# Reading a minibinder interface on a carph-isopro domain protein, one round at a time

The target is a carph-isopro domain-containing protein from Brevundimonas, and the sequence shown may be just one domain of it.

Target: MTQEVSRFIDECGGNAAVAQATGYSAGAVALWRHRNRLPRSAWPEIMLAYPKVRLSDLMAIEKWSSVSGKAA

Starting binder (82 residues): SRAEIARAVSEAVRRVRATGRPVTVNVAGFTIRIEDPEKPPPEYPDDPPPKWWLVGVAVDKDGRVYHVLHLETGRVILNPIN

Co-folded model of the target and the binder:
């Protein structure tokens, strides 16, 4: 089982670093890891905190949950 | 400034929503084209809807291209594209 969100958070420096950079609590970041999901409401703060993260990177992490794509 | 960008984008989004026509603005060294917003994909079925939209693209003076994200708070994020 691939833990894409855990890998992403580790690459960003771990739960505490992500929480501090994005303004979310460490508990919220731990929950993202547990659910293997980056909630859409958090994406703007992630992209602000980590300017090299592209929207397409976040879409790829969430690809299996992207049921509402374009009206296709 | 970021405030100028946010104001211009908010006004352009309102015009696109009202008319159905794309709007292009030049502000703070960016050329910004606002199209019909595309909603992000939903989260889990029980998650609330996201409070931001991918409303268009921007190009800066150096030719760098960005996604334009418009938050319900009125904030705008310019996120680089490949």
């Amino acid at each position: 089982m691939t833990q894409e969100v855990s890998r992403f958070i580790d690459e960003c420096g771990g739960n505490a670093a992500v929480a501090q950079a994005t303004g979310y609590s460490a508990g919220a970041v731990a929950l993202w890891r547990h659910r293997n999901r980056l909630p859409r409401s958090a994406w703007p703060e992630i992209m602000l905190a980590y300017p090299k993260v592209r929207l397409s990177d976040l879409m790829a992490i969430e690809k299996w949950s992207s049921v509402s794509g374009k009206a296709a | 400034s970021r405030a100028e960008i946010a104001r211009a984008v908010s006004e352009a989004v309102r015009r696109v929503r009202a008319t159905g026509r794309p709007v292009t603005v030049n502000v703070a060294g960016f050329t910004i084209r606002i199209e019909d917003p595309e909603k992000p994909p939903p989260e889990y079925p029980d998650d609330p809807p996201p409070k931001w939209w991918l409303v268009g693209v921007a190009v800066d003076k150096d030719g760098r291209v960005y996604h334009v994200l418009h938050l319900e708070t009125g904030r705008v994020i310019l996120n680089p594209i490949n």

Every structure and every change in binding described here was computed with a structure prediction model; nothing was measured in the lab.

## The proline-rich loop and the strands beside it

Round 1 combined P48→L, L54→H and P80→Y. In the parent, P48 sat in a binder loop with no steady contact to the target. L54, on strand 3, packed against the target's L55, a contact between two greasy side chains. P80, on strand 5, only brushed the target's P51 and R54. The triple substitution underperformed the parent in silico by a wide margin, so the starting design remained the parent. The model could not place the variant reliably, which leaves no new contacts to read. One possible factor is that histidine is more polar than leucine and so a poorer match for L55, but the three changes can't be separated.

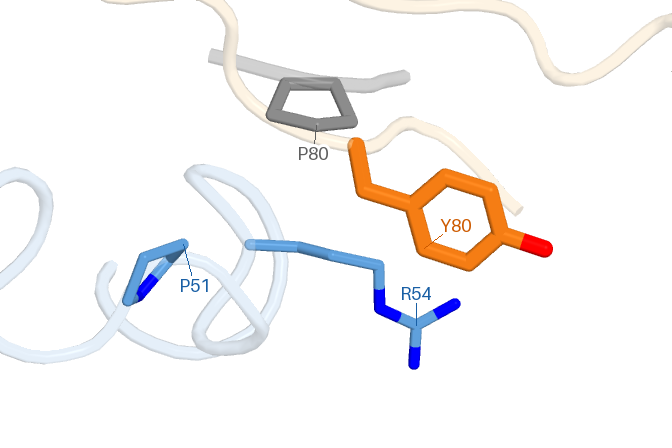
P80→Y in close-up, with the old side chain in gray, the new one in orange and the target's P51 and R54 in blue. The close-ups each come from a single predicted structure, whose polar contacts are dashed; the description keeps to bonds found in a majority of the models.

Round 2 stayed mostly in the loop: E38→D, P42→T and Y44→F. E38 lightly touched the target's K70, the backbone of P42 hydrogen-bonded to the target's R40, and Y44 packed on the target's R37. Predicted affinity was essentially unchanged, and the substitutions were not carried forward. The binder did shift in its modelled pose. D38 lost the light touch on K70, T42 still hydrogen-bonded to R40, and F44 left R37 for a glancing contact with R40. The neighboring P41 also lost its backbone hydrogen bond to R40. The contacts look slightly thinner overall, and they don't explain why the prediction held level.

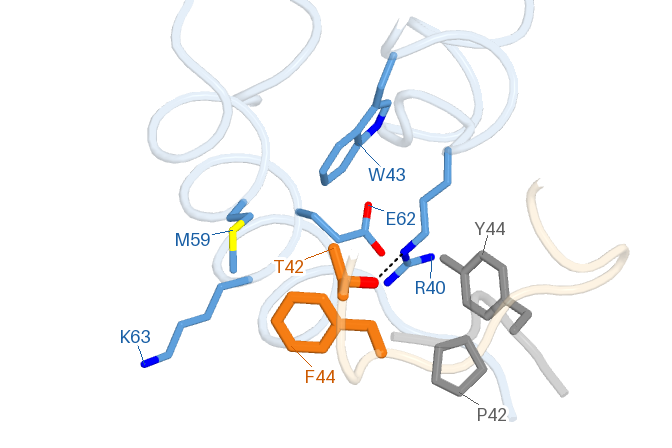
P42→T and Y44→F, with the old binder laid onto the new pose, near the target's R40, W43, M59, E62 and K63.

Round 3 tested E43→Y in the loop together with R75→F and I77→D on strand 5. E43 packed on the target's P39, R75 lay lightly against E45 and L48, and I77 packed on P44 and L48. The trio was predicted to destabilize the complex strongly, and the parent stayed as it was. No trustworthy pose came back. A plausible contributor is I77→D, which puts a negative charge where a hydrophobic side chain had faced P44 and L48.

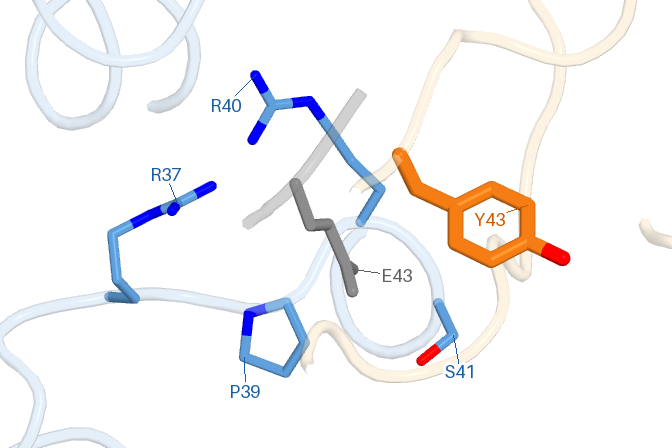
E43→Y, with the variant laid onto the earlier design's pose, near the target's R37, P39, R40 and S41.

Round 4 brought E43→Y back, this time with P42→N and L71→Q. The parent's P42 offered its backbone hydrogen bond to R40, E43 packed on P39, and L71, on strand 4, packed on the target's P44. Predicted affinity dropped sharply, and all three substitutions were discarded. Again the variant had no dependable placement. Glutamine is polar where leucine is hydrophobic, which may have weakened the contact with P44. E43→Y had now appeared in two poor combinations, though never alone.

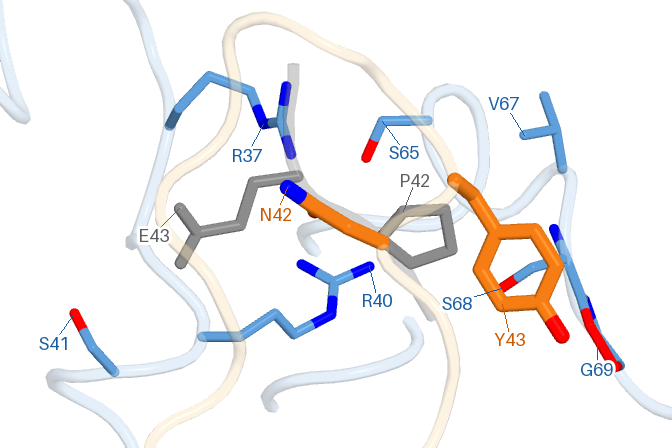
E43→Y and P42→N, with the variant laid onto the earlier design's pose, near the target's R37, R40, S41, S65, V67, S68 and G69.

## Position 38 and the K70 side

Round 5 paired two loop substitutions, E38→F and P49→E. E38 made only its light contact with K70, and P49 had no steady contact at all. The pair outperformed the parent in silico by a large margin, and both substitutions were carried forward. F38 now packed on K70, and E49 lightly touched the target's S41. The pose also shifted: D47 formed a salt bridge with R37, P50 packed on S41, E43 came near the like-charged E62, and L54 lost its packing on L55. The larger phenylalanine probably covers more of K70 than glutamate did, but the data don't divide the gain between the two substitutions.

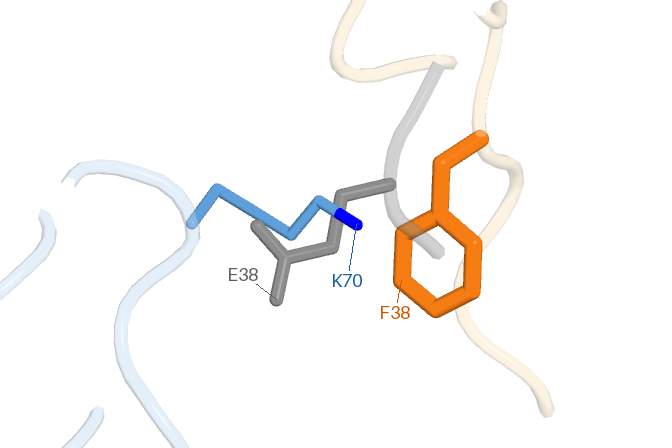
E38→F in close-up beside the target's K70.

## The middle strands against P44, L55 and V67

Round 6 changed Y44→D in the loop, W52→S on strand 3 and H67→M on strand 4. In the new parent, Y44 packed on R37 and H67 packed on L55. W52 did two jobs: its side chain hydrogen-bonded to the backbone of the target's R40, and it packed on W43 and P44. The triple variant was predicted to bind far more weakly, and the parent was kept. Its pose could not be trusted. Serine is much smaller than tryptophan and has no aromatic ring, so lost packing on W43 and P44 is a reasonable suspect, though not an isolated one.

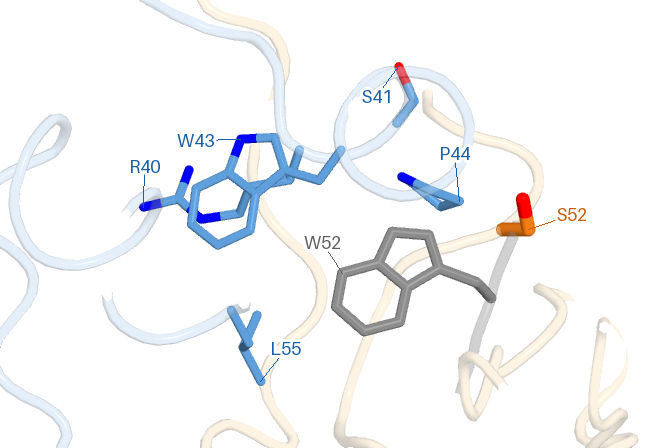
W52→S in close-up near the target's R40, S41, W43, P44 and L55.

Round 7 joined P42→A and Y44→S in the loop with L54→H on strand 3, the last of these seen before in round 1. By this point P42 only grazed R40, Y44 packed on R37, and L54 only grazed L55. The combination was predicted to stabilize the complex, a clear improvement, and all three substitutions joined the parent. A42 kept the light touch on R40. S44 made no steady contact, but E43 now packed on R37. H54 packed on the target's V67. Replacing bulky tyrosine with small serine may have left room for E43 at R37, but the round doesn't show which substitution mattered most.

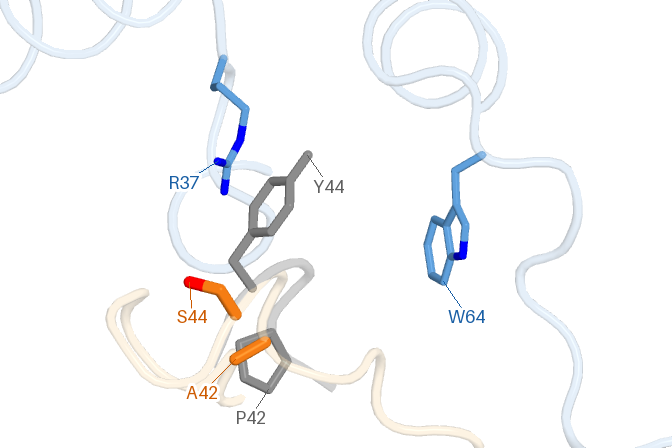
Y44→S and P42→A in close-up near the target's R37 and W64.

Round 8 paired E49→T in the loop with H67→K on strand 4. E49 lightly touched S41, and H67 packed on L55. The double variant underperformed badly in silico, leaving the parent in place. There was no reliable pose to inspect. Lysine carries a full positive charge and is a poor partner for hydrophobic L55, which may be part of the reason.

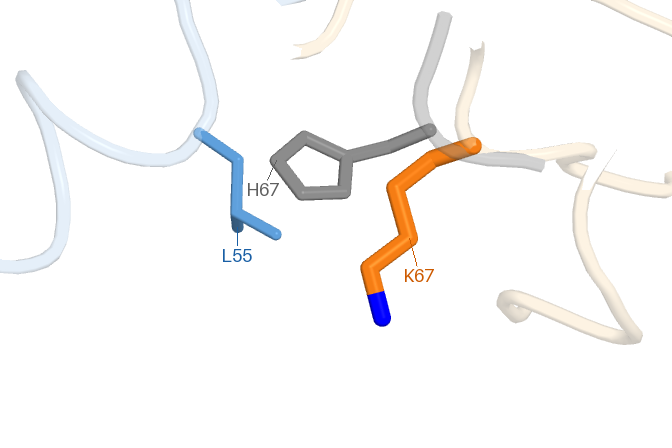
H67→K in close-up beside the target's L55.

## E43, its neighbors and strand 5

Round 9 altered three loop positions at once: P40→S, A42→R and E43→M. P40 packed on the target's W64, and A42 grazed R40. E43 was now the busiest residue in the loop. It packed on R37, P39 and R40, formed a salt bridge with R40, and hydrogen-bonded through its side chain to R40's backbone, all while sitting near the like-charged E62. Predicted affinity fell steeply, and none of the three was kept. In the shifted pose, S40 had no steady contact, R42 packed on G69, and M43 retained only packing on R40. The binder's R75 gained a salt bridge with E45, while P50 lost S41. Methionine is uncharged and can't form E43's salt bridge, which probably contributed.

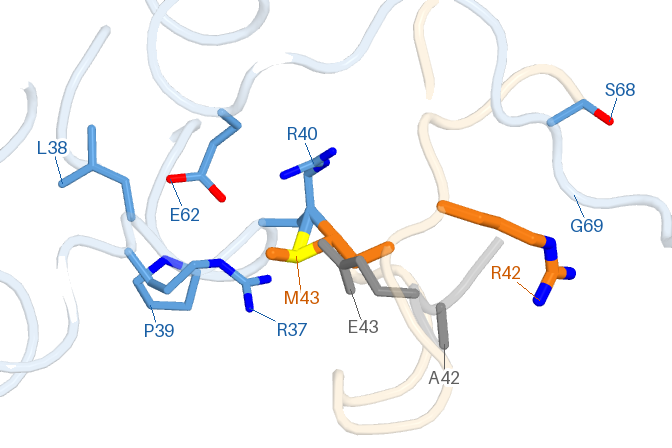
E43→M and A42→R, with the old binder laid onto the new pose, near the target's R37, L38, P39, R40, E62, S68 and G69.

Round 10 consisted of P48→L, H67→W and N79→W. P48 lightly touched S41, and H67 packed on L55. N79, on strand 5, packed on M47 and R54, and its side chain hydrogen-bonded to the backbone of V53 and L55. The variant was predicted to be far worse than the parent, which did not change. The model gave no pose worth interpreting. Tryptophan is much larger than asparagine and lacks its amide group, so it may fit poorly at a site that relies on hydrogen bonds.

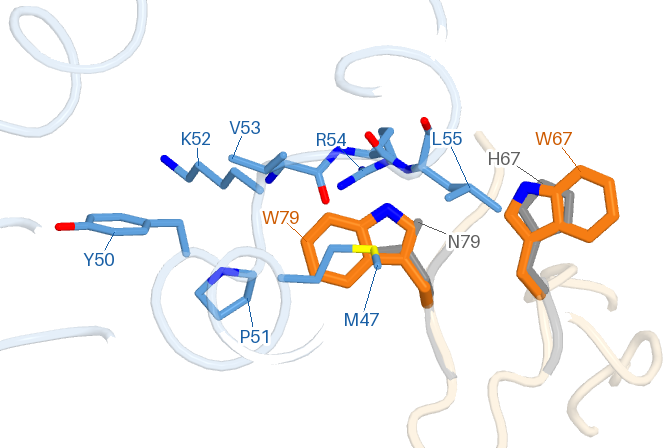
N79→W and H67→W, with the variant laid onto the earlier design's pose, near the target's M47, Y50, P51, K52, V53, R54 and L55.

Round 11 tried F38→I in the loop with R75→Q and I77→V on strand 5. F38 had come to pack on the target's W64, V67, S68 and G69. R75 packed on L48, and I77 packed on P44 and L48. The three together were predicted to destabilize the complex severely, so the parent kept its original residues. With no settled pose, the losses can't be traced. Isoleucine is hydrophobic but not aromatic, so it may be a weaker partner for W64. Valine, just slightly smaller than isoleucine, is the mildest change of the three on paper.

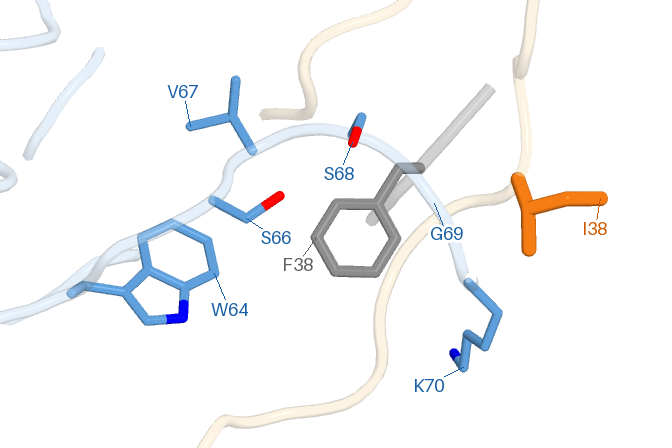
F38→I, with the variant laid onto the earlier design's pose, near the target's W64, S66, V67, S68, G69 and K70.

Round 12 combined D36→F, P41→T and P48→A, all in loops. D36 had no steady contact, the backbone of P41 hydrogen-bonded to R40, and P48 lightly touched S41. In silico the variant fell far short of the parent, and the substitutions were dropped. Its placement was unreliable, and the parent's contacts don't explain so large a loss. P41's hydrogen bond came from its backbone, so the change of side chain needn't have removed it.

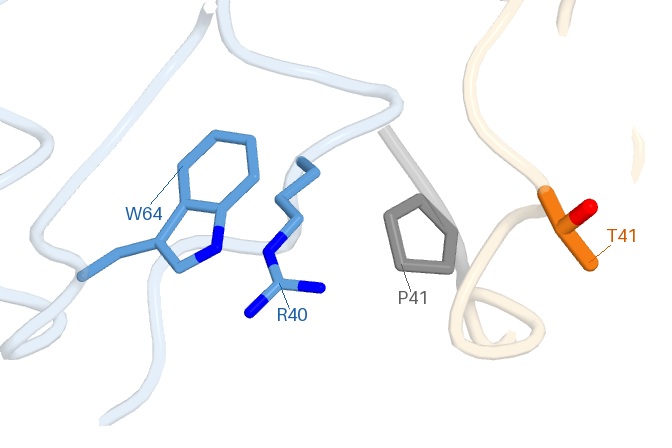
P41→T, with the variant laid onto the earlier design's pose, near the target's R40 and W64.

## Strand 4's outward side and the strand 5 end

Round 13 made two mild swaps, H70→Q on strand 4 and T73→S in the loop after it. Neither original residue had a steady contact with the target. Predicted affinity was about the same, and the parent was retained without them. Q70 and S73 made no steady contacts either, which fits the flat result.

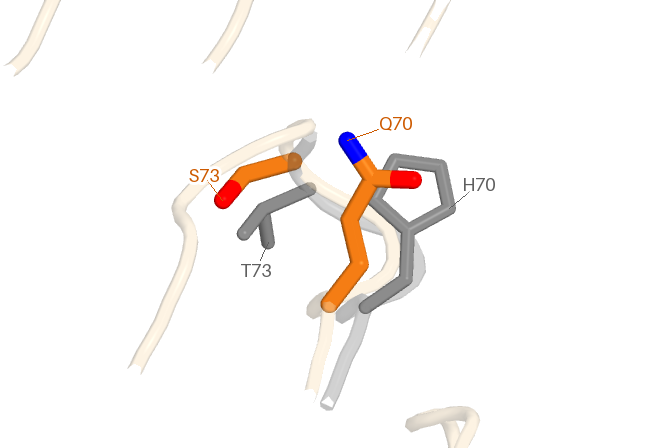
H70→Q and T73→S in close-up, with no target residue close enough to be drawn.

Round 14 brought together D36→G, E43→D and N79→S. D36 had no steady contact. E43 and N79 had the dense sets of contacts described above. The result was a large predicted loss of affinity, and the parent stood. This time the contacts could be read. D43 kept its packing, its salt bridge with R40 and its side-chain hydrogen bond to R40's backbone, and even added a salt bridge with R37. S79 kept only the hydrogen bond to L55's backbone. P41 gained packing on W64, while P50 lost S41. The thinning at 79, where serine is smaller than asparagine, is the most visible loss, but it can't be assigned the whole effect.

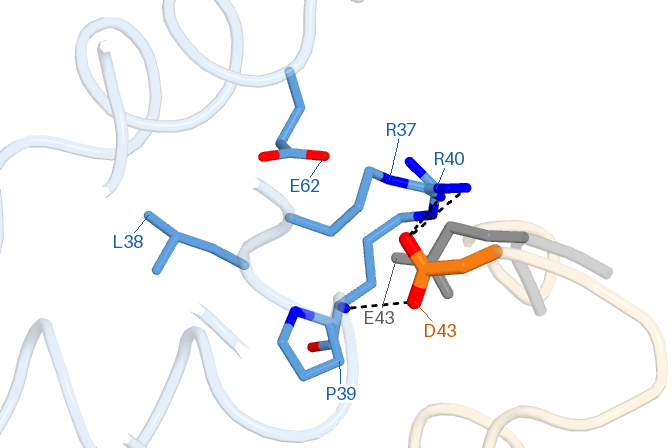
E43→D in close-up near the target's R37, L38, P39, R40 and E62.

Round 15 combined V65→T and H70→Q on strand 4 with P80→Y on strand 5. V65 and H70 had no steady contact. P80 packed on R54 and hydrogen-bonded to it through its backbone. The variant outperformed the parent in silico, a clear gain, and all three substitutions were adopted. T65 and Q70 still touched nothing steadily, and Y80 only grazed R54, so the listed contacts actually thinned. They don't explain the improvement. H70→Q had made no difference alongside T73→S, and P80→Y had been part of the poor first round, so the source of the gain remains open.

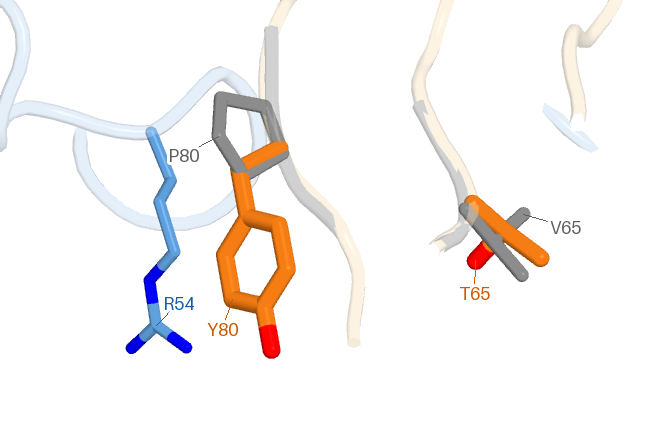
P80→Y and V65→T in close-up near the target's R54.

## The strand face over P44, M47 and L48

Round 16 paired E49→D in the loop with L71→E on strand 4. E49 lightly touched S41, and L71 packed on P44. The pair was predicted to weaken binding greatly, and the parent was unchanged. D49 kept the light touch on S41, and E71 still packed on P44 but now sat near the target's E45, which has the same charge. R75 gained a salt bridge with E45, yet P50 lost S41 and H54 lost V67. Repulsion between E71 and E45 is a likely contributor.

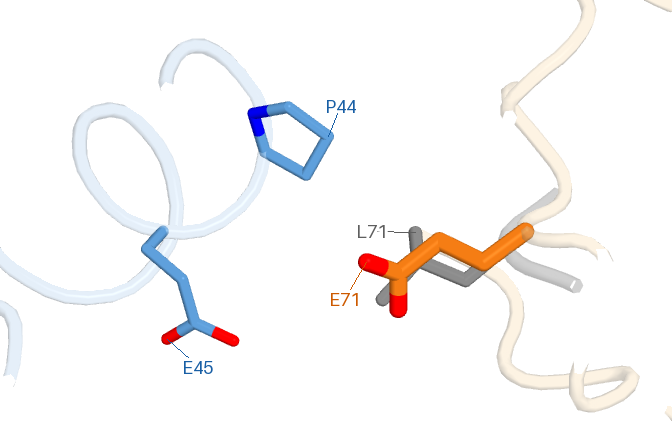
L71→E in close-up near the target's P44 and E45.

Round 17 tested S44→D and P48→M in the loop with R75→H on strand 5. S44 had no steady contact, P48 grazed S41, and R75 packed on L48. The variant underperformed heavily in silico, and nothing was carried forward. D44 still touched nothing steadily, M48 still grazed S41, and H75 managed only a light contact with L48. D47 also lost its salt bridge with R37. Histidine is shorter than arginine, which may account for the thinner contact at L48.

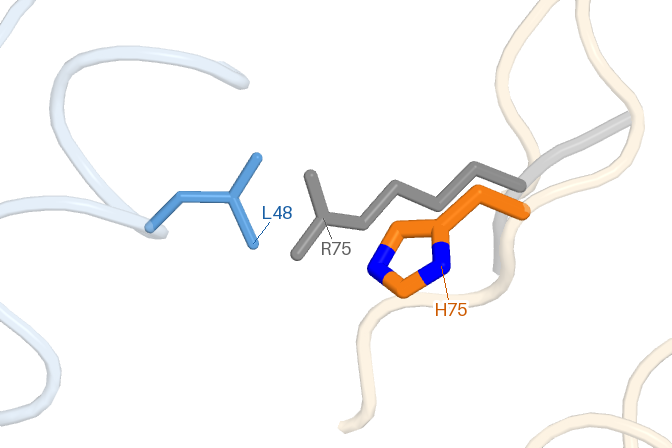
R75→H in close-up beside the target's L48.

Round 18 joined E43→W in the loop with H67→M on strand 4. E43 still had its full set of contacts around R40, and H67 packed on L55. Predicted affinity decreased by a large amount, and the parent kept both residues. The model found no dependable pose. Tryptophan has no negative charge to pair with R40, a probable handicap, though H67→M was changed at the same time.

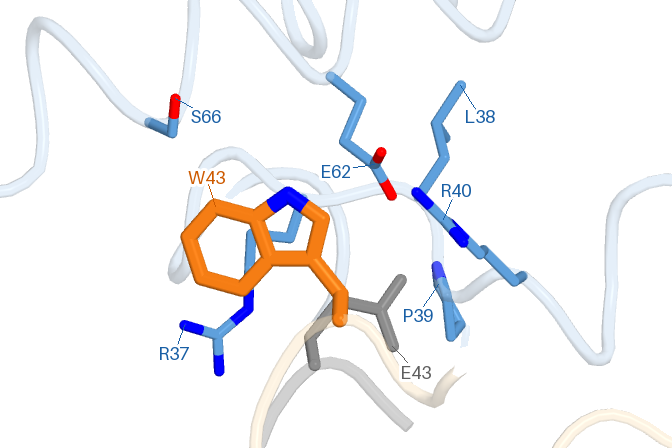
E43→W in close-up near the target's R37, L38, P39, R40, E62 and S66.

Round 19 combined D47→G in the loop, L69→D on strand 4 and Y80→N on strand 5. D47 formed the salt bridge with R37, L69 packed on the target's M47, and Y80 grazed R54. The trio was predicted to destabilize the complex strongly, and the parent was left intact. Its pose was not reliable. Aspartate places a charge against hydrophobic M47, and glycine has no side chain with which to form a salt bridge; either could have hurt.

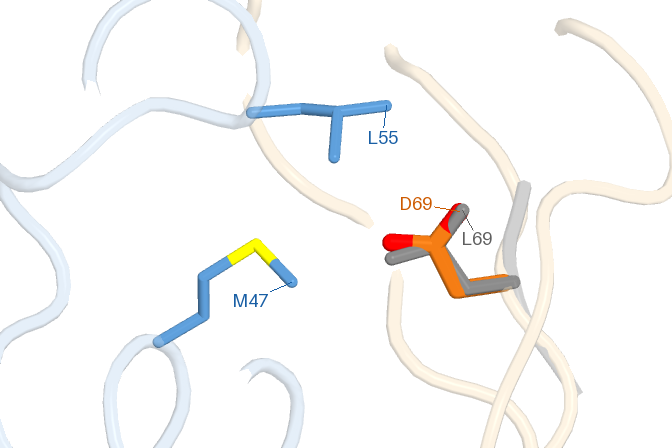
L69→D, with the variant laid onto the earlier design's pose, near the target's M47 and L55.

## The best design

The design from round 15 was the best overall, and it was predicted to bind far better than the start. It carries E38→F, P42→A, Y44→S, P49→E, L54→H, V65→T, H70→Q and P80→Y.

Final binder: SRAEIARAVSEAVRRVRATGRPVTVNVAGFTIRIEDPFKPPAESPDDPEPKWWHVGVAVDKDGRTYHVLQLETGRVILNYIN

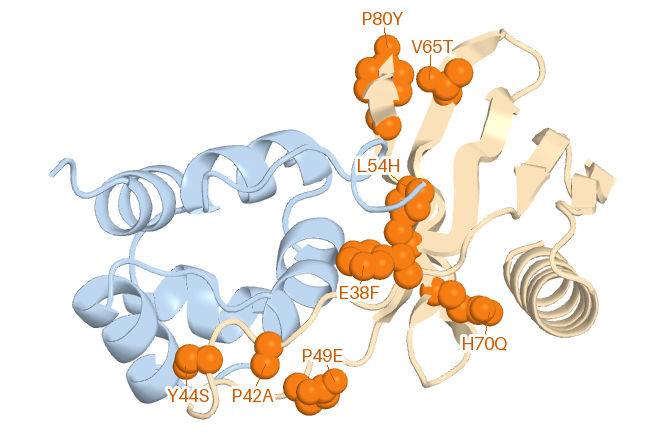
The whole final complex, with the target in pale blue, the binder in pale orange, and the side chains that differ from the start as orange spheres.

## What this target wants from a binder

The predictions favor a loop that meets the target's arginines with acid. E43 engages R37, P39 and R40, and D47 pairs with R37. Tyrosine, methionine and tryptophan at 43 all came with large predicted losses. So did aspartate, despite keeping the contacts, so charge alone may not be enough; every one of these tests included other substitutions.

Position 38 appears to suit a large aromatic side chain, which in the final model packs on W64 and K70. Aspartate there made no difference in the early design, and isoleucine was in a losing trio.

On the strands, the predictions favor keeping W52 over W43 and P44, and hydrophobic side chains at 69, 71 and 77, facing P44, M47 and L48. Polar or charged replacements at these positions always sat in losing combinations, and an acid at 71 also comes close to E45. N79 seems valuable for its hydrogen bonds to the backbone of V53 and L55, and R75 for its packing on L48. H67, against L55, was never replaced successfully by methionine, lysine or tryptophan.

Some positions look more forgiving. Small residues at 42 and 44 belong to the best design, while aspartate at 44 appeared only in losing sets. Positions 65 and 70 touch nothing steadily and accepted polar residues. Histidine at 54 and tyrosine at 80 each appeared in both a losing and a winning set, so their value depends on context or on their partners. Changes at P48 never helped, although its contact is slight and it was never tested alone. Single substitutions would be the clearest way to settle these doubts.